# Designing a minibinder for an S24/S26 family peptidase

Our target is an S24/S26 family peptidase from an unclassified Pseudarthrobacter.

Here is its sequence, possibly one domain of the protein: MIMFARVSTYRPGPGSSGAPSDETVKRVLGLPGCLGIYYLLGKDNKSLSITLWGDEEALAGSKQQADKIRAETSAEQHMQILGVEEFEVLTQQLAD

And here is the starting binder: MSEEELRELLRKYGFTEEEIEYIVWYVNNIATKIAELKEAIEDLKTSGGPNKPDIIELIIVDIALILKASADIASIIENRMKKLATGESSS

Structure prediction before any mutation:
Amino acid sequence: MIMFARVSTYRPGPGSSGAPSDETVKRVLGLPGCLGIYYLLGKDNKSLSITLWGDEEALAGSKQQADKIRAETSAEQHMQILGVEEFEVLTQQLAD
Amino acid sequence: MSEEELRELLRKYGFTEEEIEYIVWYVNNIATKIAELKEAIEDLKTSGGPNKPDIIELIIVDIALILKASADIASIIENRMKKLATGESSS
Repeated sequence: MIMFARVSTYRPGPGSSGAPSDETVKRVLGLPGCLGIYYLLGKDNKSLSITLWGDEEALAGSKQQADKIRAETSAEQHMQILGVEEFEVLTQQLAD
Repeated sequence: MSEEELRELLRKYGFTEEEIEYIVWYVNNIATKIAELKEAIEDLKTSGGPNKPDIIELIIVDIALILKASADIASIIENRMKKLATGESSS
């Protein structure tokens, strides 16, 4: 079901909450094949966005639009993009 | 110039810590957008036809964001220089 993830790493800047707007979340979830999103805030002024995809074609096909969304929203929210990496999900398990 | 050298220079010229944090953020944002722009240009050289319009759109977006960030830096500097000229005359 969930087979792939794209992980974007950010450093929140001045005036940033480190959290996406509702609009940004809707734009990402509207990308074909996107199954979900997590935003995480770390202790060392770092945040992560994790988008989840059902197959490699959906992940690859979303690249340009995801890059555009990230460029626009990180600039609007004063978040520095530190990196973008893609992963295959080897294990998925939630309690109960 | 390192990020810390930039901060020290701005302090020397009388910028507030808040102004410095925004300038540093915009400079880093420009650098990131330039790197992404370079990657998009390489993608355009190797991309098939269906992907080219999206890559071109990203290039346009990155250029626009670089210009906006540059203008924001210029605005902070102009406002600081105006305040120094009107209320904090040079020694």

The structures and outcomes we discuss are all computed, so each result is a prediction rather than a measurement.

## The face against target residues 63 to 75

Our first trial makes three substitutions in the binder: E39T, V61G and L65G. Glu39, on helix 2, grazes target Lys63. On helix 3, Val61 rests against target Lys68 and Glu72, and Leu65 against target Ala71 and Ala75.

The verdict on the trio is greatly reduced predicted binding, and the binder cannot be placed reliably. Two glycines plausibly cost both packing and helix stability, though we cannot divide the blame here. The starting design remains the parent, meaning the best design so far, on which each trial builds and against which it is judged.

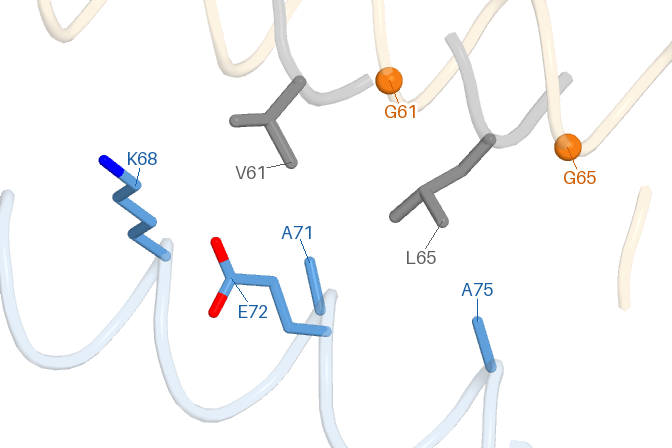
Binder substitutions L65G and V61G beside target Lys68, Ala71, Glu72 and Ala75, with old side chains gray, new ones orange and target residues blue. Here and below, any dashes link polar atoms that lie close in one sampled model; the text goes by what most predictions agree on, which may be fewer bonds.

Next, E39W puts tryptophan where the binder's glutamate brushes target Lys63. The change is predicted to hurt binding badly, so we keep the parent. No dependable complex emerges. The large ring may not fit, or the negative charge may matter, but so faint a contact hardly explains the loss.

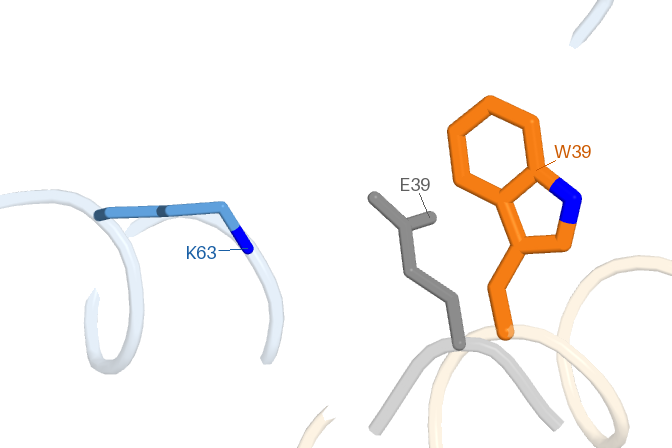
Binder substitution E39W beside target Lys63.

Now take I55K, on helix 3, where the binder's isoleucine leans on target Gln64. The short version: likely much worse binding, and Ile55 stays. We have no trustworthy arrangement to inspect, but a flexible, charged lysine may be a poor replacement for a compact hydrocarbon surface.

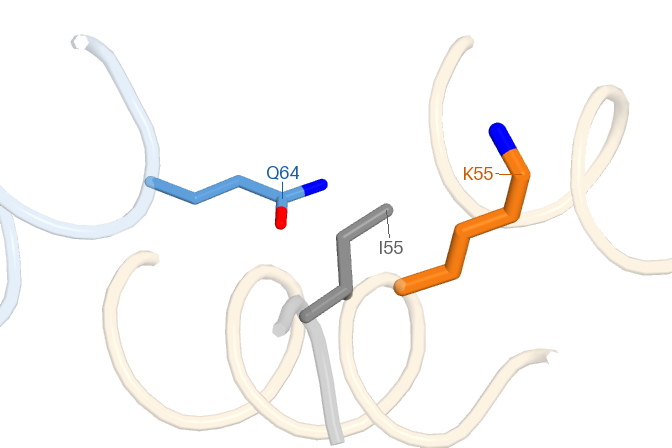
Binder substitution I55K beside target Gln64.

Two positions along, E57W replaces a binder glutamate that lies against target Lys68 and forms a salt bridge with it. The verdict is sharply reduced binding in the prediction, and the parent stands. The binder's placement becomes uncertain. Tryptophan both removes the charge and adds bulk, and either could be responsible.

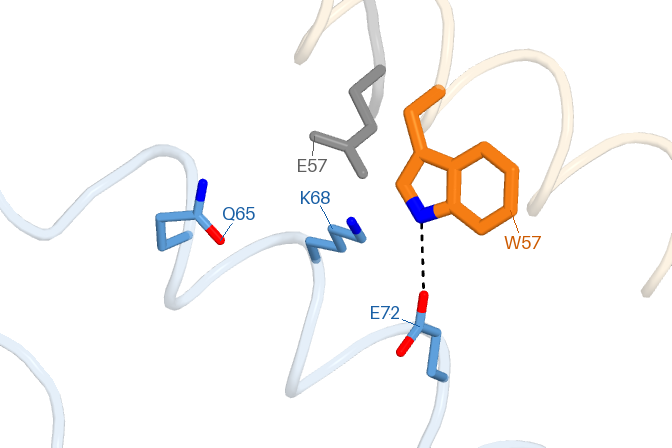
Binder substitution E57W with target Gln65, Lys68 and Glu72.

Back on binder helix 2, we combine N29F, E39D and D43K. Asn29 lightly contacts target Ala75 and Gln80, Glu39 just reaches target Lys63, and Asp43 forms a salt bridge with that same lysine.

These changes hurt predicted binding severely, and none is kept. There is no reliable complex to read. D43K is a natural suspect, since it turns an attraction into a possible repulsion, but this trial does not isolate it.

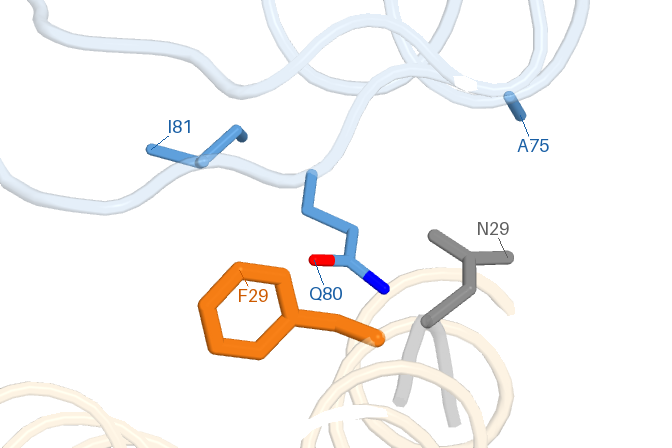
Binder substitution N29F with target Ala75, Gln80 and Ile81.

What about L65Q, at the binder leucine covering target Ala71 and Ala75? In short, we expect far weaker binding, so leucine stays. The binder has no well-defined position on the target. The two alanines offer only methyl groups as side chains, so a polar amide would probably give up water there for little return.

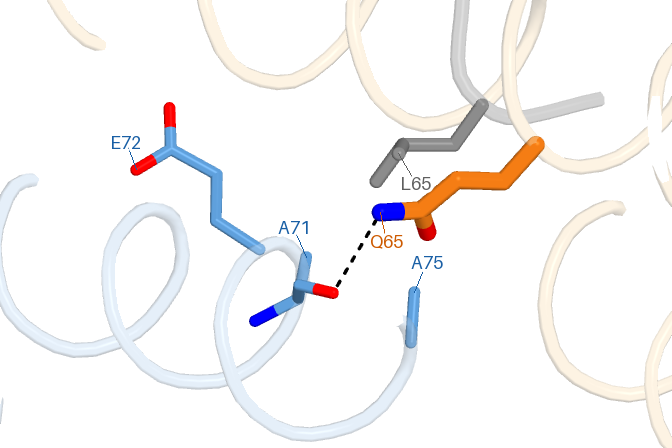
Binder substitution L65Q with target Ala71, Glu72 and Ala75.

With E57L we return to the binder glutamate paired with target Lys68. The verdict is a large drop in predicted binding, and we discard the variant. Again the complex is uncertain. Leucine is much smaller than tryptophan, so the shared loss of a charged, polar tip looks a better explanation than bulk alone.

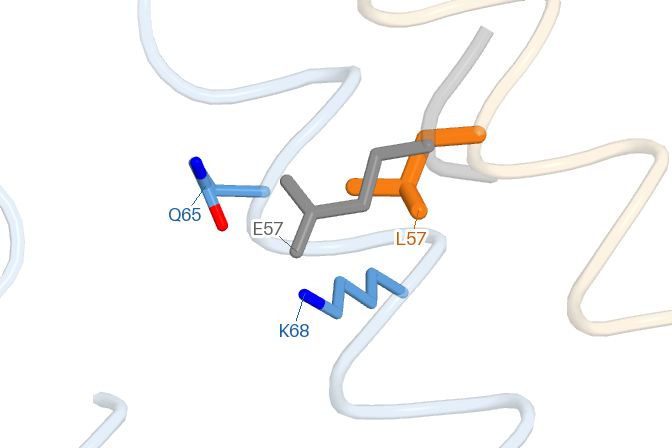
Binder substitution E57L with target Gln65 and Lys68.

Now V61G comes on its own, removing the binder side chain that meets target Lys68 and Glu72. The change hurts computed binding greatly, and the parent is retained. No convincing placement is found. This substitution is therefore damaging without its earlier companions, perhaps because glycine leaves nothing to pack and loosens helix 3.

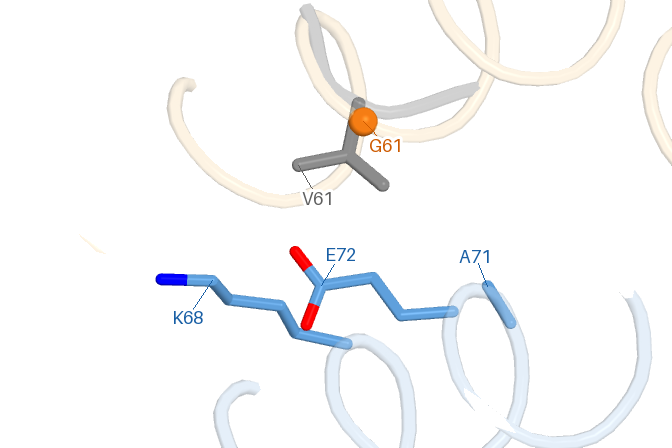
Binder substitution V61G, laid onto the parent's pose, with target Lys68, Ala71 and Glu72.

## The middle of binder helix 2, and a site on helix 1

In K33F, phenylalanine replaces a binder lysine that sits against target Ala71. The short version: likely much better binding. This variant becomes the parent.

Phe33 still contacts target Ala71, and a nonpolar ring presumably suits that methyl group better than a charged side chain does. Elsewhere, binder Glu39 gains a salt bridge to target Lys63, and binder Asp54 meets target Gln65. There are losses too: binder Tyr22 leaves target His78, while binder Trp25 gives up its hydrogen bond to that histidine's backbone and its contact with target Met79. The whole interface seems to settle a little differently.

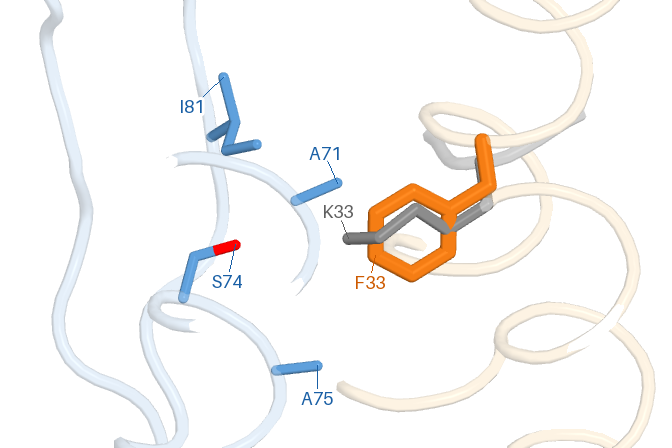
Binder substitution K33F with target Ala71, Ser74, Ala75 and Ile81.

Y13H takes us to binder helix 1, where Tyr13 has no consistent contact with the target. The verdict is essentially unchanged predicted binding, and we do not carry it forward. Histidine makes no lasting contact either, which is probably why the exchange matters so little.

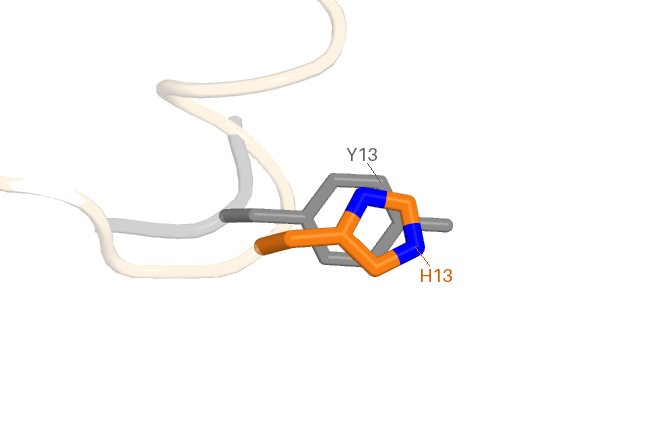
Binder substitution Y13H, with no target residue close enough to draw.

N29Q lengthens by one carbon a binder side chain that, in this parent, skims target Met79 and Gln80. The change is predicted to help binding, and it joins K33F in the parent.

Gln29 itself makes only light contacts, with those two residues and target Ala75. However, binder Trp25, one turn away, now settles against target Met79 and Gln80. The benefit may therefore be indirect, through better seating of the helix on the target's strand.

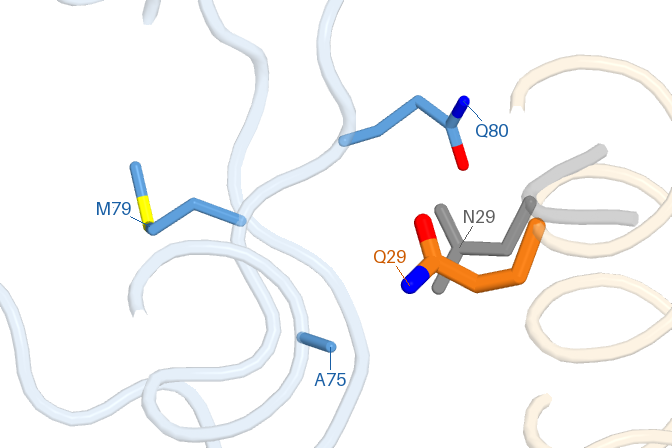
Binder substitution N29Q with target Ala75, Met79 and Gln80.

## The target's Pro14 loop and the binder's helix 3 leucines

Y22E puts glutamate in place of a helix 2 tyrosine that rests on target Pro14. In brief, binding is likely much worse, and the parent keeps its tyrosine. Glu22 holds no steady contact with the target. Aromatic rings pack well against proline, and a flexible acid apparently cannot supply that surface.

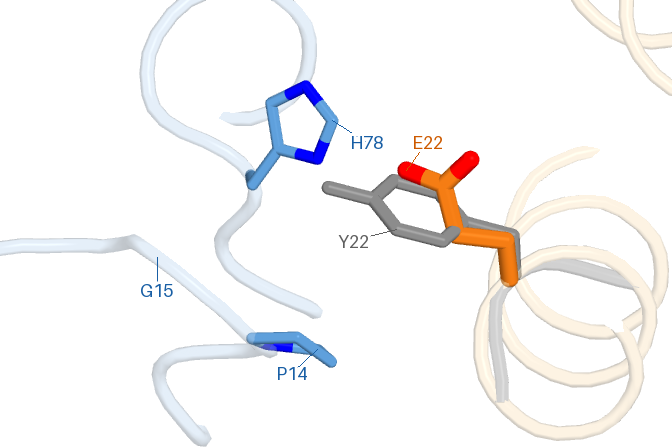
Binder substitution Y22E with target Pro14, Gly15 and His78.

Then L65Y revisits the binder leucine over target Ala71 and Ala75. The verdict is strongly reduced predicted binding, so we set it aside.

Tyr65 contacts target Glu72 and Ala75 and hydrogen-bonds to target Glu76, but it no longer covers Ala71. Binder Trp25 also loses target Met79 and Gln80, and binder Asp54 loses target Gln65. The larger ring may push the binder out of position. Notice that a new hydrogen bond can accompany a poorer overall fit.

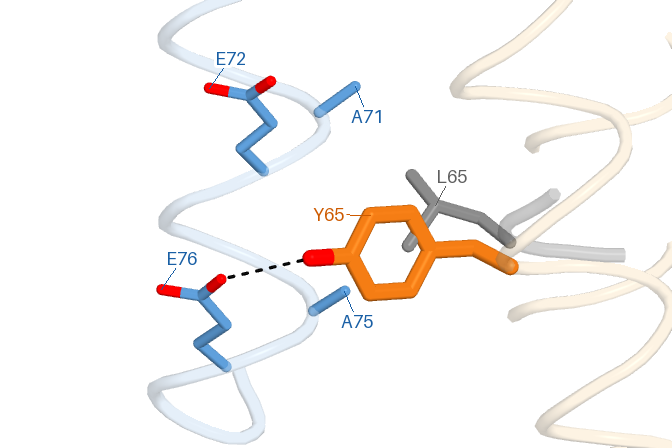
Binder substitution L65Y with target Ala71, Glu72, Ala75 and Glu76.

L58M exchanges another binder leucine, this one lying across target Asp67 and Lys68. The change hurts modelled binding, and Leu58 stays.

Methionine keeps both contacts, yet binder Trp25 again parts from target Met79 and Gln80. Binder Glu36 also moves away from the like charge of target Asp67, a relief that seems insufficient. Perhaps leucine's branched shape helps set how both helices sit.

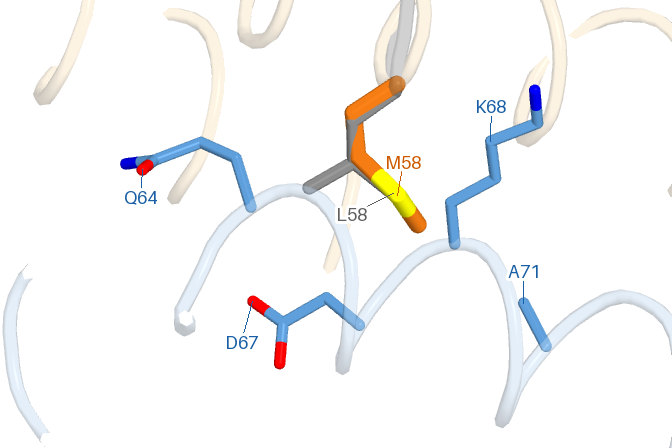
Binder substitution L58M with target Gln64, Asp67, Lys68 and Ala71.

## Across the target's strand and helix

This trial combines W25F, E36M and V61A in the binder. Trp25 touches target Gly13, Pro14, His78, Met79 and Gln80. Glu36 sits near the similarly charged target Asp67, and Val61 meets target Lys68 and Glu72. The short version for the three together: likely better binding. All three enter the parent.

Phe25 keeps the same partners with a smaller ring, Met36 lies on target Asp67 and Ala71, and Ala61 retains only target Lys68. The backbone of binder Gln29 gains a hydrogen bond to target Gln80. Binder Leu58 picks up target Gln64 as binder Asp54 releases it, and binder Glu39 comes near the like charge of target Asp67.

Trading repulsion for packing at binder position 36 is an appealing explanation, but no variant tests it alone. Alanine is at least tolerated at position 61 in this company, perhaps because, unlike glycine, it keeps a methyl group and favors a helix.

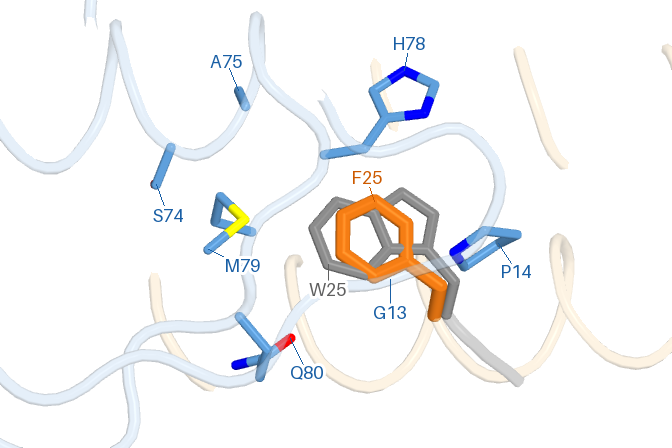
Binder substitution W25F with target residues including Gly13, Pro14, His78, Met79 and Gln80.

## Around target Gln64, Gln65 and Lys68

Next come Y22F, I55R and L58V. Binder Tyr22 contacts target Pro14, binder Ile55 meets target Gln64, and binder Leu58 spans target Gln64, Asp67 and Lys68. The verdict on this set is reduced predicted binding, leaving the parent in place.

Phe22 and Arg55 keep their partners, but Val58 reaches only target Gln64. Binder Gln29 adds a hydrogen bond to the backbone of target Met79, and binder Asp54 regains target Gln64. Valine's shorter reach is a plausible cause, although the other substitutions may contribute.

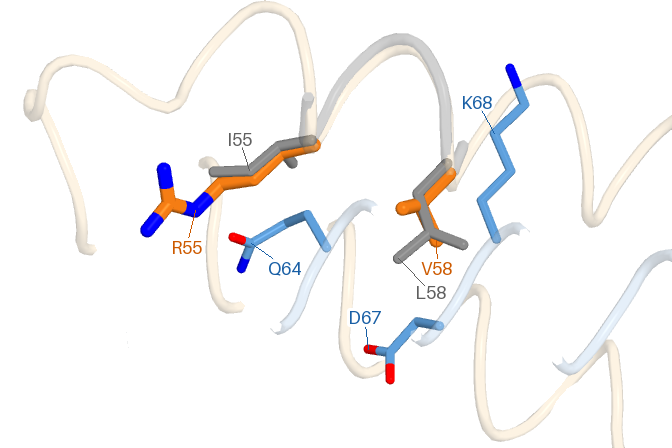
Binder substitutions L58V and I55R with target Gln64, Asp67 and Lys68.

Now consider Y26D, D54L and D62N. Binder Tyr26 grazes target His78, and binder Asp62 grazes target Ala71, while binder Asp54 both rests on and hydrogen-bonds to target Gln65. These changes are expected to hurt binding, and none goes forward.

Leu54 contacts target Gln64 and Gln65, but its side chain cannot hydrogen-bond, and neither Asp26 nor Asn62 stays in touch with the target. Binder Asn28 gains target Gln80, while binder Leu58 loses target Gln64. The missing polar interaction may matter, though we cannot separate it from the rest.

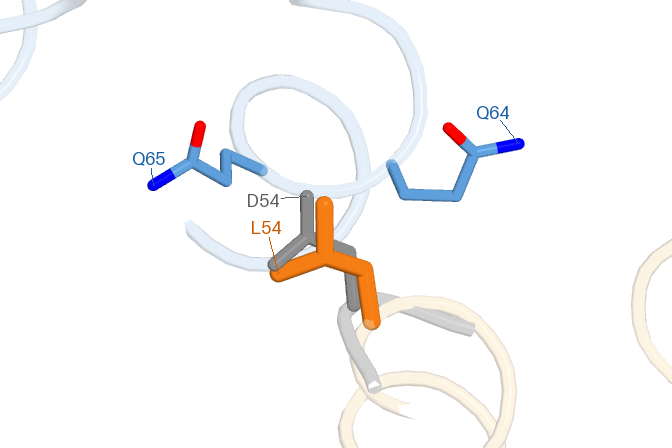
Binder substitution D54L with target Gln64 and Gln65.

Another combination is M36N, I55D and L58H. Binder Met36 covers target Asp67 and Ala71, binder Ile55 touches target Gln64, and binder Leu58 lies along target Gln64, Asp67 and Lys68. The short version: likely worse binding, so the parent holds.

Asn36 only brushes target Ala71, and neighboring binder Phe33 loses target Ala75. Asp55 still meets target Gln64, and His58 hydrogen-bonds to it while keeping target Asp67 and Lys68. Further hydrogen bonds link binder Gln29 to the backbone of target Met79, and binder Glu57 to target Gln65. Apparently these polar gains do not repay the loss of three hydrophobic side chains.

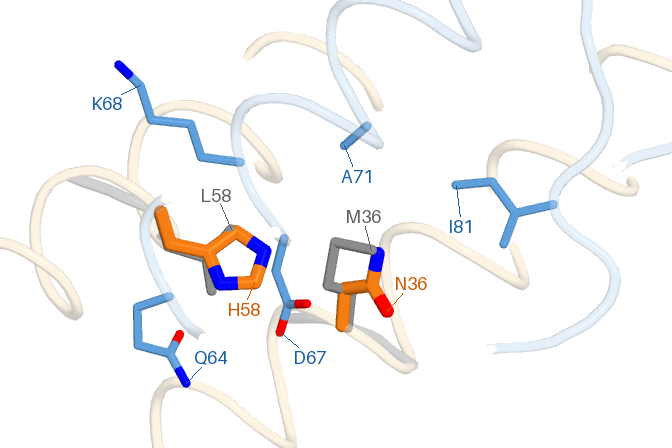
Binder substitutions L58H and M36N with target Gln64, Asp67, Lys68, Ala71 and Ile81.

E57Q removes the charge from binder Glu57, which in this parent makes only glancing contact with target Lys68. The verdict is roughly unchanged predicted binding, and we keep glutamate.

Gln57 lies against that lysine. Why the contrast with tryptophan and leucine? Glutamine preserves glutamate's shape and polarity, but the parent has also changed and no longer has that salt bridge to lose. Either could explain it.

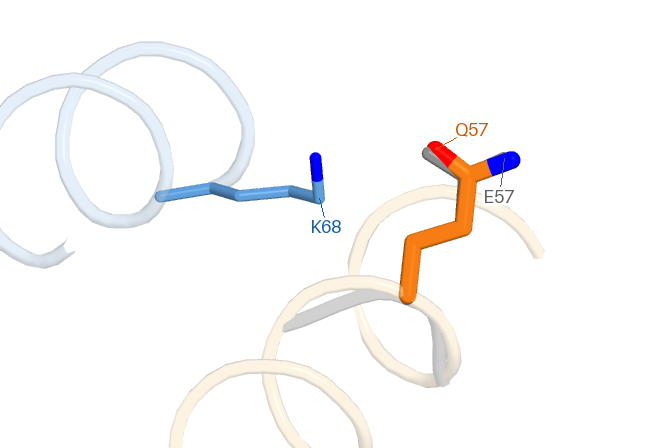
Binder substitution E57Q beside target Lys68.

## The whole interface

The best design overall carries W25F, N29Q, K33F, E36M and V61A. It is predicted to bind far better than the starting design, and its interface is modelled with confidence.

Here is its sequence: MSEEELRELLRKYGFTEEEIEYIVFYVNQIATFIAMLKEAIEDLKTSGGPNKPDIIELIIADIALILKASADIASIIENRMKKLATGESSS

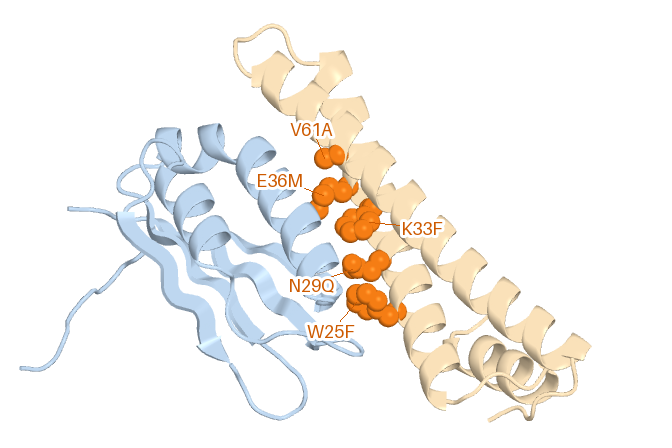
The final complex, with the target pale blue, the binder pale orange and side chains that differ from the start as orange spheres.

So what does this target want? The predictions favor well-fitted hydrophobic cover around target Ala71, supplied by binder Phe33, Met36 and Leu65, with Phe33 the largest gain from a single substitution. They also favor aromatic rings at binder positions 22 and 25 against target Pro14. At the target's strand, binder Gln29 is preferred over asparagine, and both its backbone and binder Thr32 hydrogen-bond to target Gln80.

Along target Gln64 to Lys68, the favored design keeps binder Ile55 and Leu58, with a small nonpolar side chain at position 61. Polar partners line the edge: binder Glu39 pairs with target Lys63, binder Asp54 hydrogen-bonds to target Gln65, and binder position 57 accepts glutamate or glutamine in the final setting.

In the binder, the predictions argue against glycine at 61, glutamate at 22, lysine at 55, tryptophan at 39, hydrophobic replacements at 57, and glutamine or tyrosine at 65. Even methionine falls short of leucine at 58. Above all, they favor preserving close packing across both helices over adding a hydrogen bond at its expense.